# Fitting a Minibinder to a Hyphomonadaceae ATPase

A tryptophan on a loop marks this site on the target, an ATPase from Hyphomonadaceae, with nonpolar side chains and arginines nearby. The binder is a helical protein of 64 residues.

Target sequence: MRDRRRIVISGCSSGGKSSLLGELSARGYHTVEEPGRNIVREALATGGDALPWINPEAFVRKAIEYAHETLHAVANLDAPVFFDRSAVDALAHFERLSISAPPELKAIGEACLYSNPVFFAPPWEALYEQDDERPLPFDIAVLEYQWLRHAYPKRGYAIIDLPKASVATRADFMLRALGLTLTKKT

Starting binder: MRTKLEIAMEYFEQYLFHSGNLEYMRDFLREMGLEVPDDPEDAREAFNDEMTEVMKEYFEEEDQ

In silico complex, binder last:
């Protein structure tokens, strides 16, 4: 069976996205991690300045390049691939930073094509309050989510919000929506 | 109770949304138990230094 869908999971950072990607990987699906950690790791190792708190423009530029490279690396894989964020997230960050992307970089980011629909981790207040301390501003998570909800449809993507439920339920929901609900029992 | 790494990772993941928010940087410093400078540039420098140190520590641990 051929399935070359490139499925994006985006939304707010605190919405349980990492756990969902881990669950999909544990179920045997291909996943691509968001680029942020790898960019920071490389910058710290090489003495570069592409850290979001030092040079956010350089960081976002590398995020677009990484998104292009990882999408290209799986271009011929006959299996669905789940991406933790996308080039669209990085392009949206240029817009939020009020910085124009260089035309060639913008062209690279816009050439990264993903499948419809994309899935969003919504802001989940109960998840924030589990720590029993003043939360990292939940309002920022809501703004992040709302900004991304504009960025994806502007580029032709339909969004499906993930349910505020267990990791397993979220994975089941997503796979069902994609028609991937059952693996053959052996 | 969250560790320093957990706090730093949460702030790192949200930083890409919108940088330059002074209260965001001050909130980070408070959660880390650090002095919160009144001067905006001192607060930014303190934020940058602590984030860099914690992230270095994180990746050194992973290299084990």
């Amino acid at each position: 069976m051929r399935d070359r869908r490139r499925i994006v999971i985006s939304g707010c950072s605190s919405g349980g996205k990492s756990s969902l990607l881990g669950e999909l990987s544990a179920r045997g699906y291909h996943t691509v991690e968001e680029p942020g950690r790898n960019i920071v790791r490389e910058a710290l190792a090489t003495g570069g300045d592409a850290l979001p708190w030092i040079n956010p423009e350089a960081f976002v530029r590398k995020a677009i390049e990484y998104a292009h490279e990882t999408l290209h690396a799986v271009a011929n894989l006959d299996a669905p691939v789940f991406f933790d964020r996308s080039a669209v997230d990085a392009l949206a960050h240029f817009e939020r930073l009020s910085i124009s992307a260089p035309p060639e970089l913008k062209a690279i980011g816009e050439a990264c094509l993903y499948s419809n629909p994309v899935f969003f981790a919504p802001p989940w207040e109960a998840l924030y309050e589990q720590d029993d301390e003043r939360p990292l501003p939940f309002d920022i998570a809501v703004l992040e989510y709302q900004w991304l909800r504009h960025a994806y449809p502007k580029r032709g993507y339909a969004i499906i919000d993930l349910p505020k439920a267990s990791v397993a339920t979220r994975a089941d929901f997503m796979l069902r929506a994609l028609g991937l609900t059952l693996t053959k029992k052996t | 109770m969250r560790t320093k790494l957990e706090i730093a990772m949460e702030y790192f993941e949200q930083y890409l949304f919108h940088s330059g928010n002074l209260e965001y940087m001050r909130d980070f410093l408070r959660e880390m138990g650090l002095e919160v400078p009144d001067d905006p540039e001192d607060a930014r420098e303190a934020f940058n230094d602590e984030m860099t140190e914690v992230m270095k520590e994180y990746f050194e641990e992973e290299d084990q």

All structures and outcomes here are model predictions, and experiments might show something different. Each candidate adds mutations to the parent sequence, meaning the best binder so far.

## 1. K56I/E62W

In binder helix 3, K56 rests against target L44 and E62 forms a salt bridge with target R41. What does K56I/E62W do?

The candidate ranks lower and has no reliable placement on the target. Losing the charge pair may contribute, but neither mutation is tested alone.

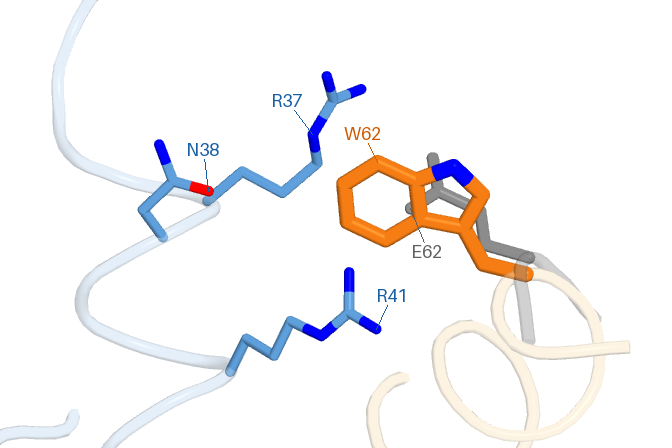
E62W with target R37, N38 and R41, showing the old side chain in gray, the new in orange and target residues in blue. In every panel, a dashed line is a polar contact in that particular model; the text follows the consensus of the predictions, so the two can differ.

## 2. F12K/L16V/F17Y

In helix 1, F12 nestles among target residues including V40 and W53, L16 meets target P52, F59 and H93, and F17 lies against target R96, L143, E144 and W147. How does F12K/L16V/F17Y fare?

Predicted binding is weaker, with an uncertain bound arrangement. Placing lysine's charge in largely nonpolar surroundings is one possible cost.

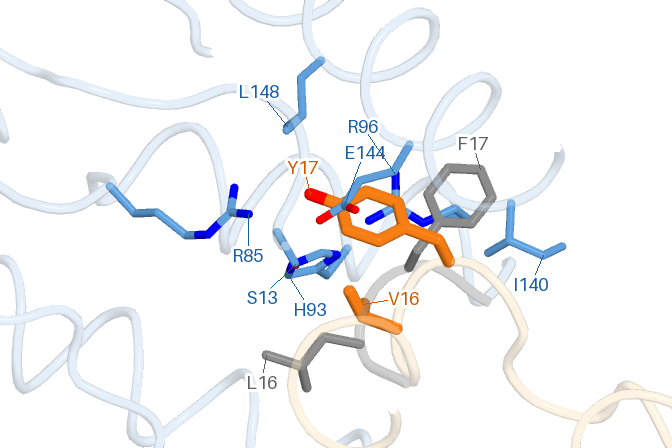
F17Y/L16V laid onto the parent sequence's pose, near target H93, R96 and E144.

## 3. Y24F

Y24, in helix 2, only grazes target L136. Does removing its hydroxyl through Y24F matter?

Computed binding is about the same, so the parent sequence stays. F24 sits more fully against L136, but the added contact brings no clear benefit.

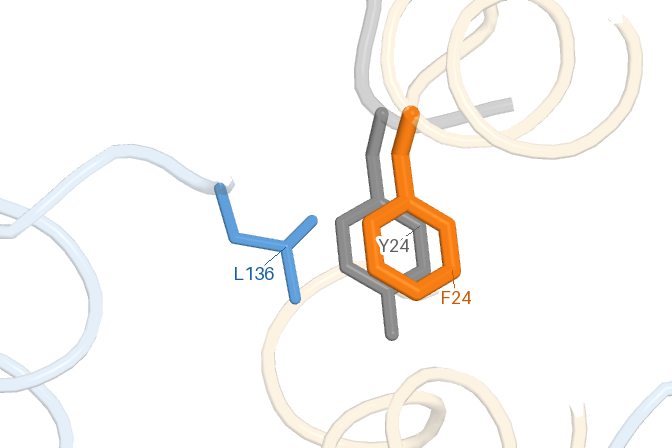
Y24F beside target L136.

## 4. F17Q/N21V/T52F

F17 hydrogen-bonds through its backbone to target R96, loop residue N21 has no lasting partner, and T52 in helix 3 hydrogen-bonds to target W53. What follows from F17Q/N21V/T52F?

This candidate is far inferior by the score, and its position is unresolved. Phenylalanine cannot reproduce threonine's side-chain hydrogen bond, though any of the mutations could be responsible.

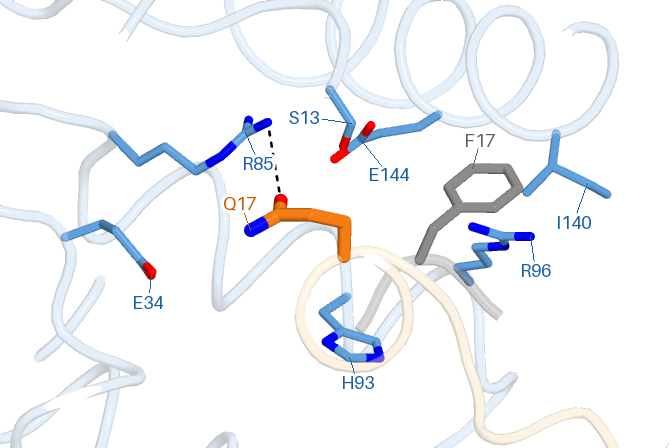
F17Q near target S13, R96 and E144.

## 5. F12Y/L16H/F17D

F12 and L16 both touch target P52 and F59, while F17 reaches target W147. What happens with the more polar F12Y/L16H/F17D?

Computed binding goes down, and no dependable complex emerges. Burying polar groups without partners may be the cost, though the individual effects cannot be separated.

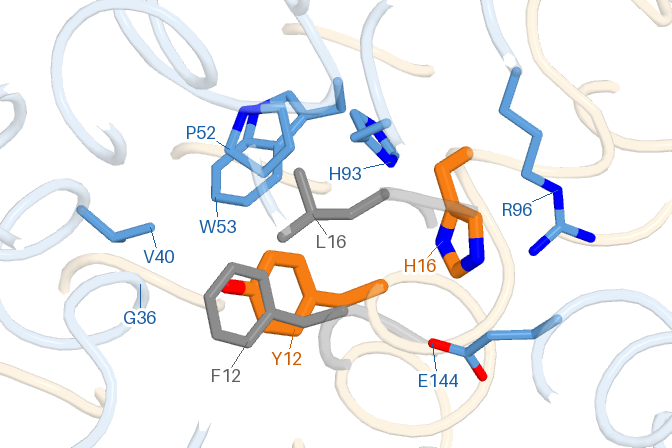
F12Y/L16H near target V40, P52, W53 and H93.

## 6. F59W/E62D

Binder F59, in helix 3, lies across target R37, V40, R41 and L44, and E62 pairs with that same R41. How does F59W/E62D compare?

It is predicted to bind worse and cannot be placed with confidence. The bigger ring may fit poorly, or the shorter acid may fall short of R41.

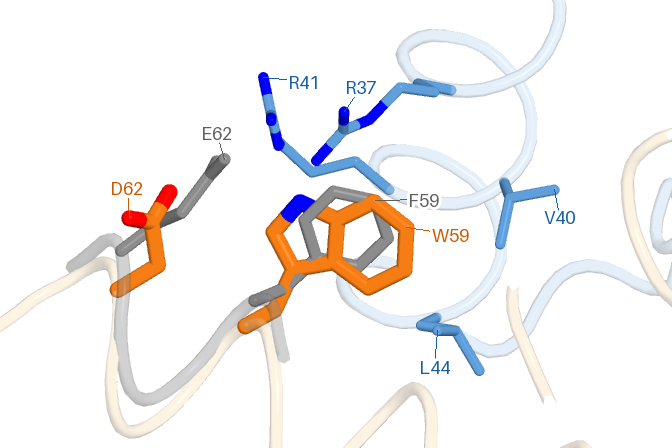
F59W/E62D with target R37, V40, R41 and L44.

## 7. F17E/N48A

F17 lies against target R96, L143, E144 and W147, while N48 in helix 3 touches target I54 and hydrogen-bonds to the backbone of target W53. What comes of F17E/N48A?

The candidate ranks higher and becomes the parent sequence. E17 hydrogen-bonds to the backbone of target S13 and touches E144, while A48 only brushes W53 and I54. Glutamate may suit this polar patch, but the pair shares the credit here.

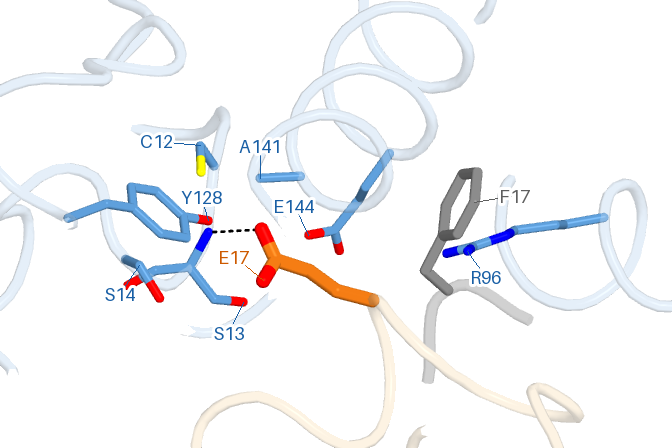
F17E near target S13, S14, R96 and E144.

## 8. F12S

F12 now contacts target R37, V40 and W53. What is the effect of F12S?

Predicted binding is far weaker, with no trustworthy pose. This single mutation suggests that the ring supplies nonpolar surface that a small, polar serine cannot replace.

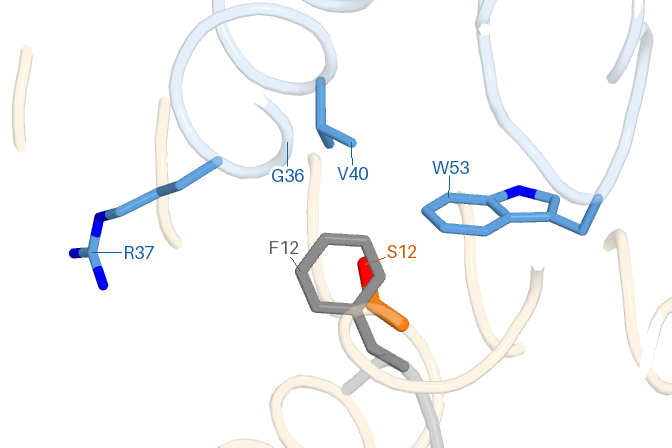
F12S with target G36, R37, V40 and W53.

## 9. E17Y

E17 bonds to the backbone of target S13 and touches target E144. Where does E17Y rank?

It ranks lower. Y17 hydrogen-bonds to target R85 and, through its backbone, to target R96, but these bonds apparently fail to make up for losing the acid and its hold on S13.

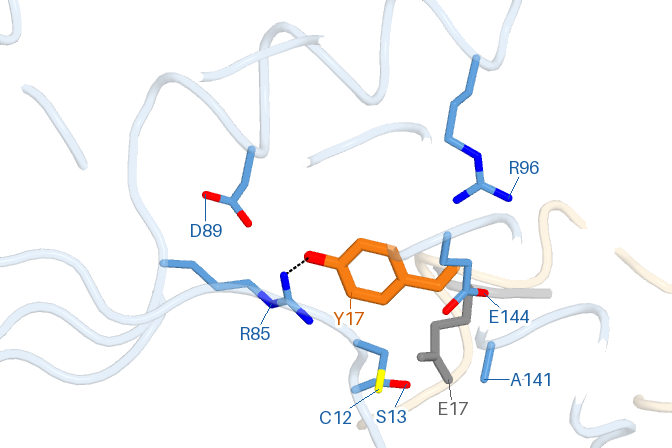
E17Y near target S13, R85, R96 and E144.

## 10. L16F/S19P/Y24F

L16 rests on target F59 and H93, loop residue S19 skims that histidine, and Y24 meets target L136. What does L16F/S19P/Y24F bring?

Computed binding goes up, and all three mutations are carried forward. F16 contacts target P52 and F59, P19 settles against target H93, R96 and L97, and F24 stays on L136. Since Y24F was neutral earlier, fuller packing at 16 or 19 is the likelier cause; proline may also stiffen the loop.

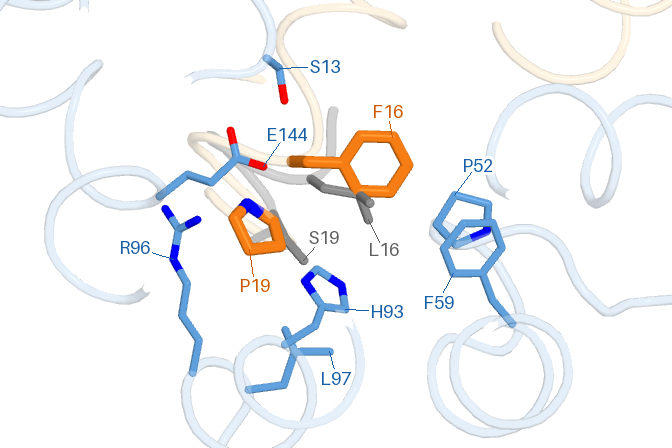
L16F/S19P near target P52, F59, H93, R96 and L97.

## 11. M9D

M9, in helix 1, makes only slight contact with target R37. How does M9D perform?

It is superior by the score and is kept. D9 forms a salt bridge with R37, as does binder E13. An acid probably complements this arginine better than neutral methionine does.

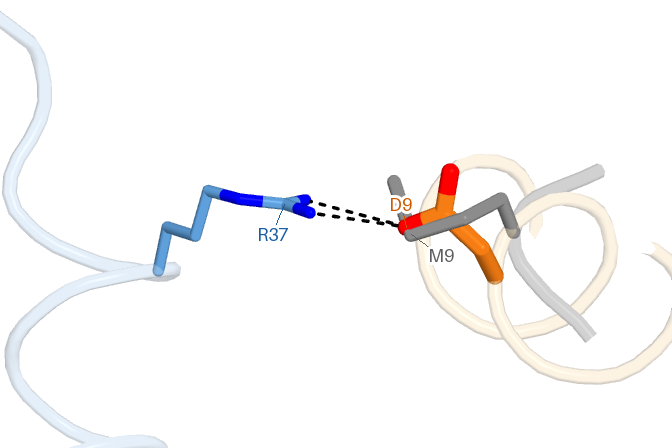
M9D beside target R37.

## 12. H18A

Loop residue H18 leans on target L136 and I140. What results from H18A?

Predicted binding is stronger, making this the parent sequence. A18 retains only L136, but binder Q14 now reaches target R134, and binder F24 reaches target P135. The smaller side chain may let these neighbors settle against the target loop.

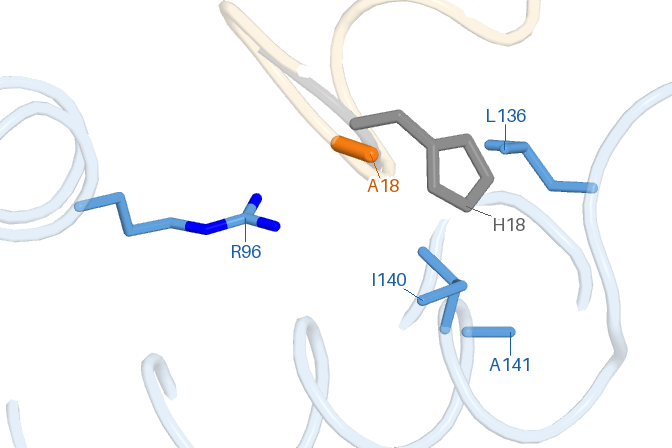
H18A near target L136 and I140.

## 13. E17H/T52M

E17 now hydrogen-bonds to target S14 and forms a salt bridge with target R134, while T52 touches target L51 and bonds to target W53. What does E17H/T52M change?

The candidate ranks far lower, and its docking is uncertain. Giving up both the acid and the hydroxyl plausibly hurts, though their shares are unknown.

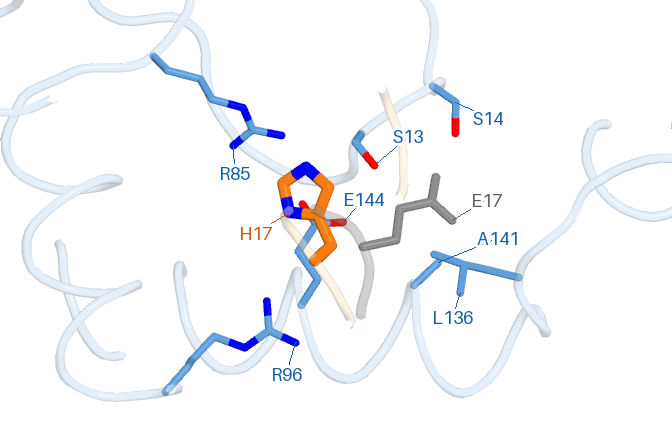
E17H near target S13, S14, R96 and E144.

## 14. E17F

Besides engaging target S14 and R134, E17 sits near the like charge of target E144. What happens when E17F restores the starting residue?

Computed binding goes down sharply. F17 touches target S13 and E144 but lacks glutamate's hydrogen bonds and salt bridge, and binder Q14 loses R134. This reversal isolates position 17, where the polar bonds seem to outweigh any repulsion.

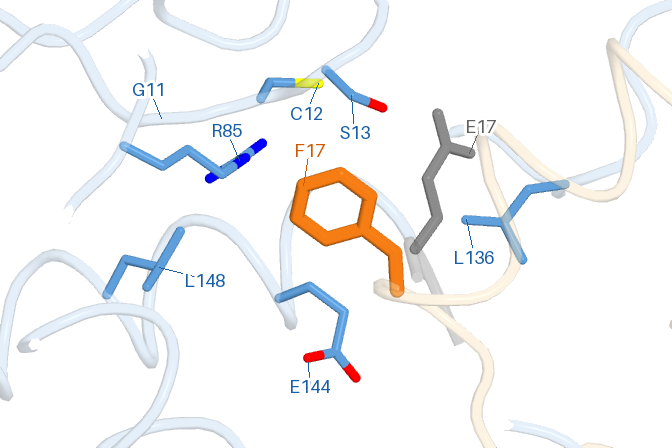
E17F near target S13, R85 and E144.

## 15. F59Y

Binder F59 lies against target R37, R41 and L44. What does adding a hydroxyl through F59Y do?

The candidate is inferior by the score. Y59 keeps R41 and L44 but loses R37, which also loses its salt bridge to binder E62. The hydroxyl may disturb the fit around that arginine.

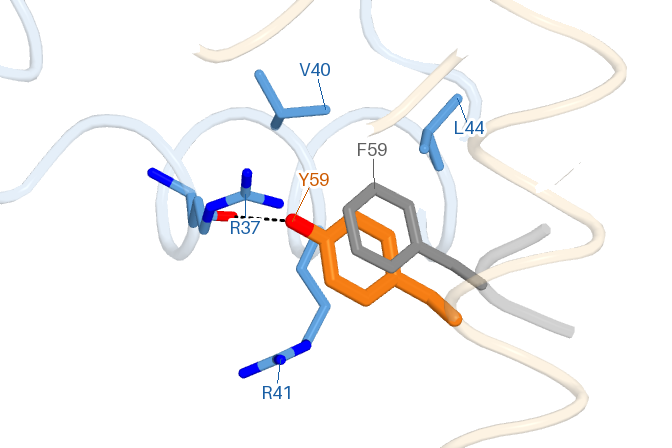
F59Y with target R37, V40, R41 and L44.

## 16. F59I

Starting from those same contacts with target R37, R41 and L44, how does F59I fare?

It is predicted to bind far worse. I59 also misses R37, and salt bridges from binder E62 to R37 and binder D63 to R41 disappear. Phenylalanine's flat shape therefore seems to matter as well as its nonpolar character.

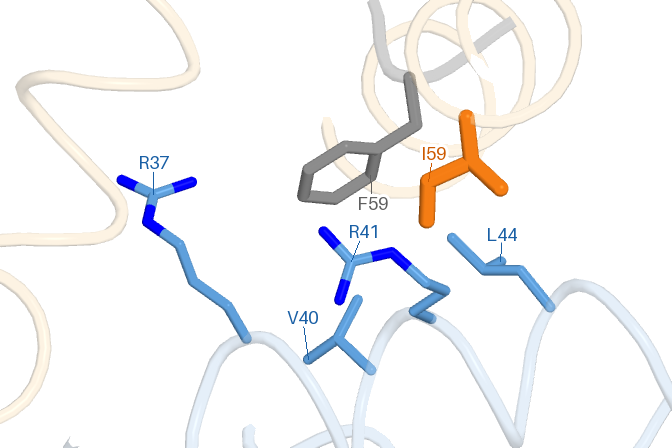
F59I with target R37, V40, R41 and L44.

## The resulting design

Candidate 12 is the best overall and ranks far higher than the start. It carries M9D/L16F/F17E/H18A/S19P/Y24F/N48A, and its interface is predicted with confidence.

Final binder: MRTKLEIADEYFEQYFEAPGNLEFMRDFLREMGLEVPDDPEDAREAFADEMTEVMKEYFEEEDQ

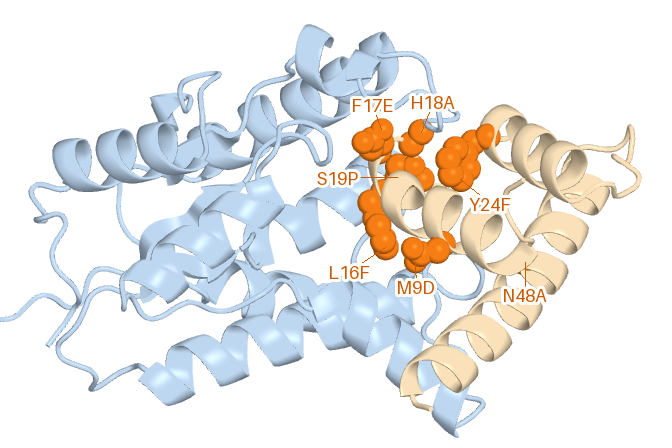
The whole final complex, with the target pale blue, the binder pale orange and side chains that differ from the start as orange spheres.

## What this target wants

The predictions favor phenylalanine at binder position 12, against target V40 and W53, and at 59, against target R37, R41 and L44. Binder Y15, F47, M51 and T52 also surround W53, though none is tested alone.

They also favor acids facing the target's arginines: binder E17 by R134, and binder D9 by R37. Binder E62 and D63 add salt bridges to target R41. Around the binder loop, a small alanine is preferred at 18, and nonpolar F16 and P19 are supported in combination.

The changes to avoid, by these predictions, are serine at 12, an aromatic ring in place of E17, and tyrosine or isoleucine at 59.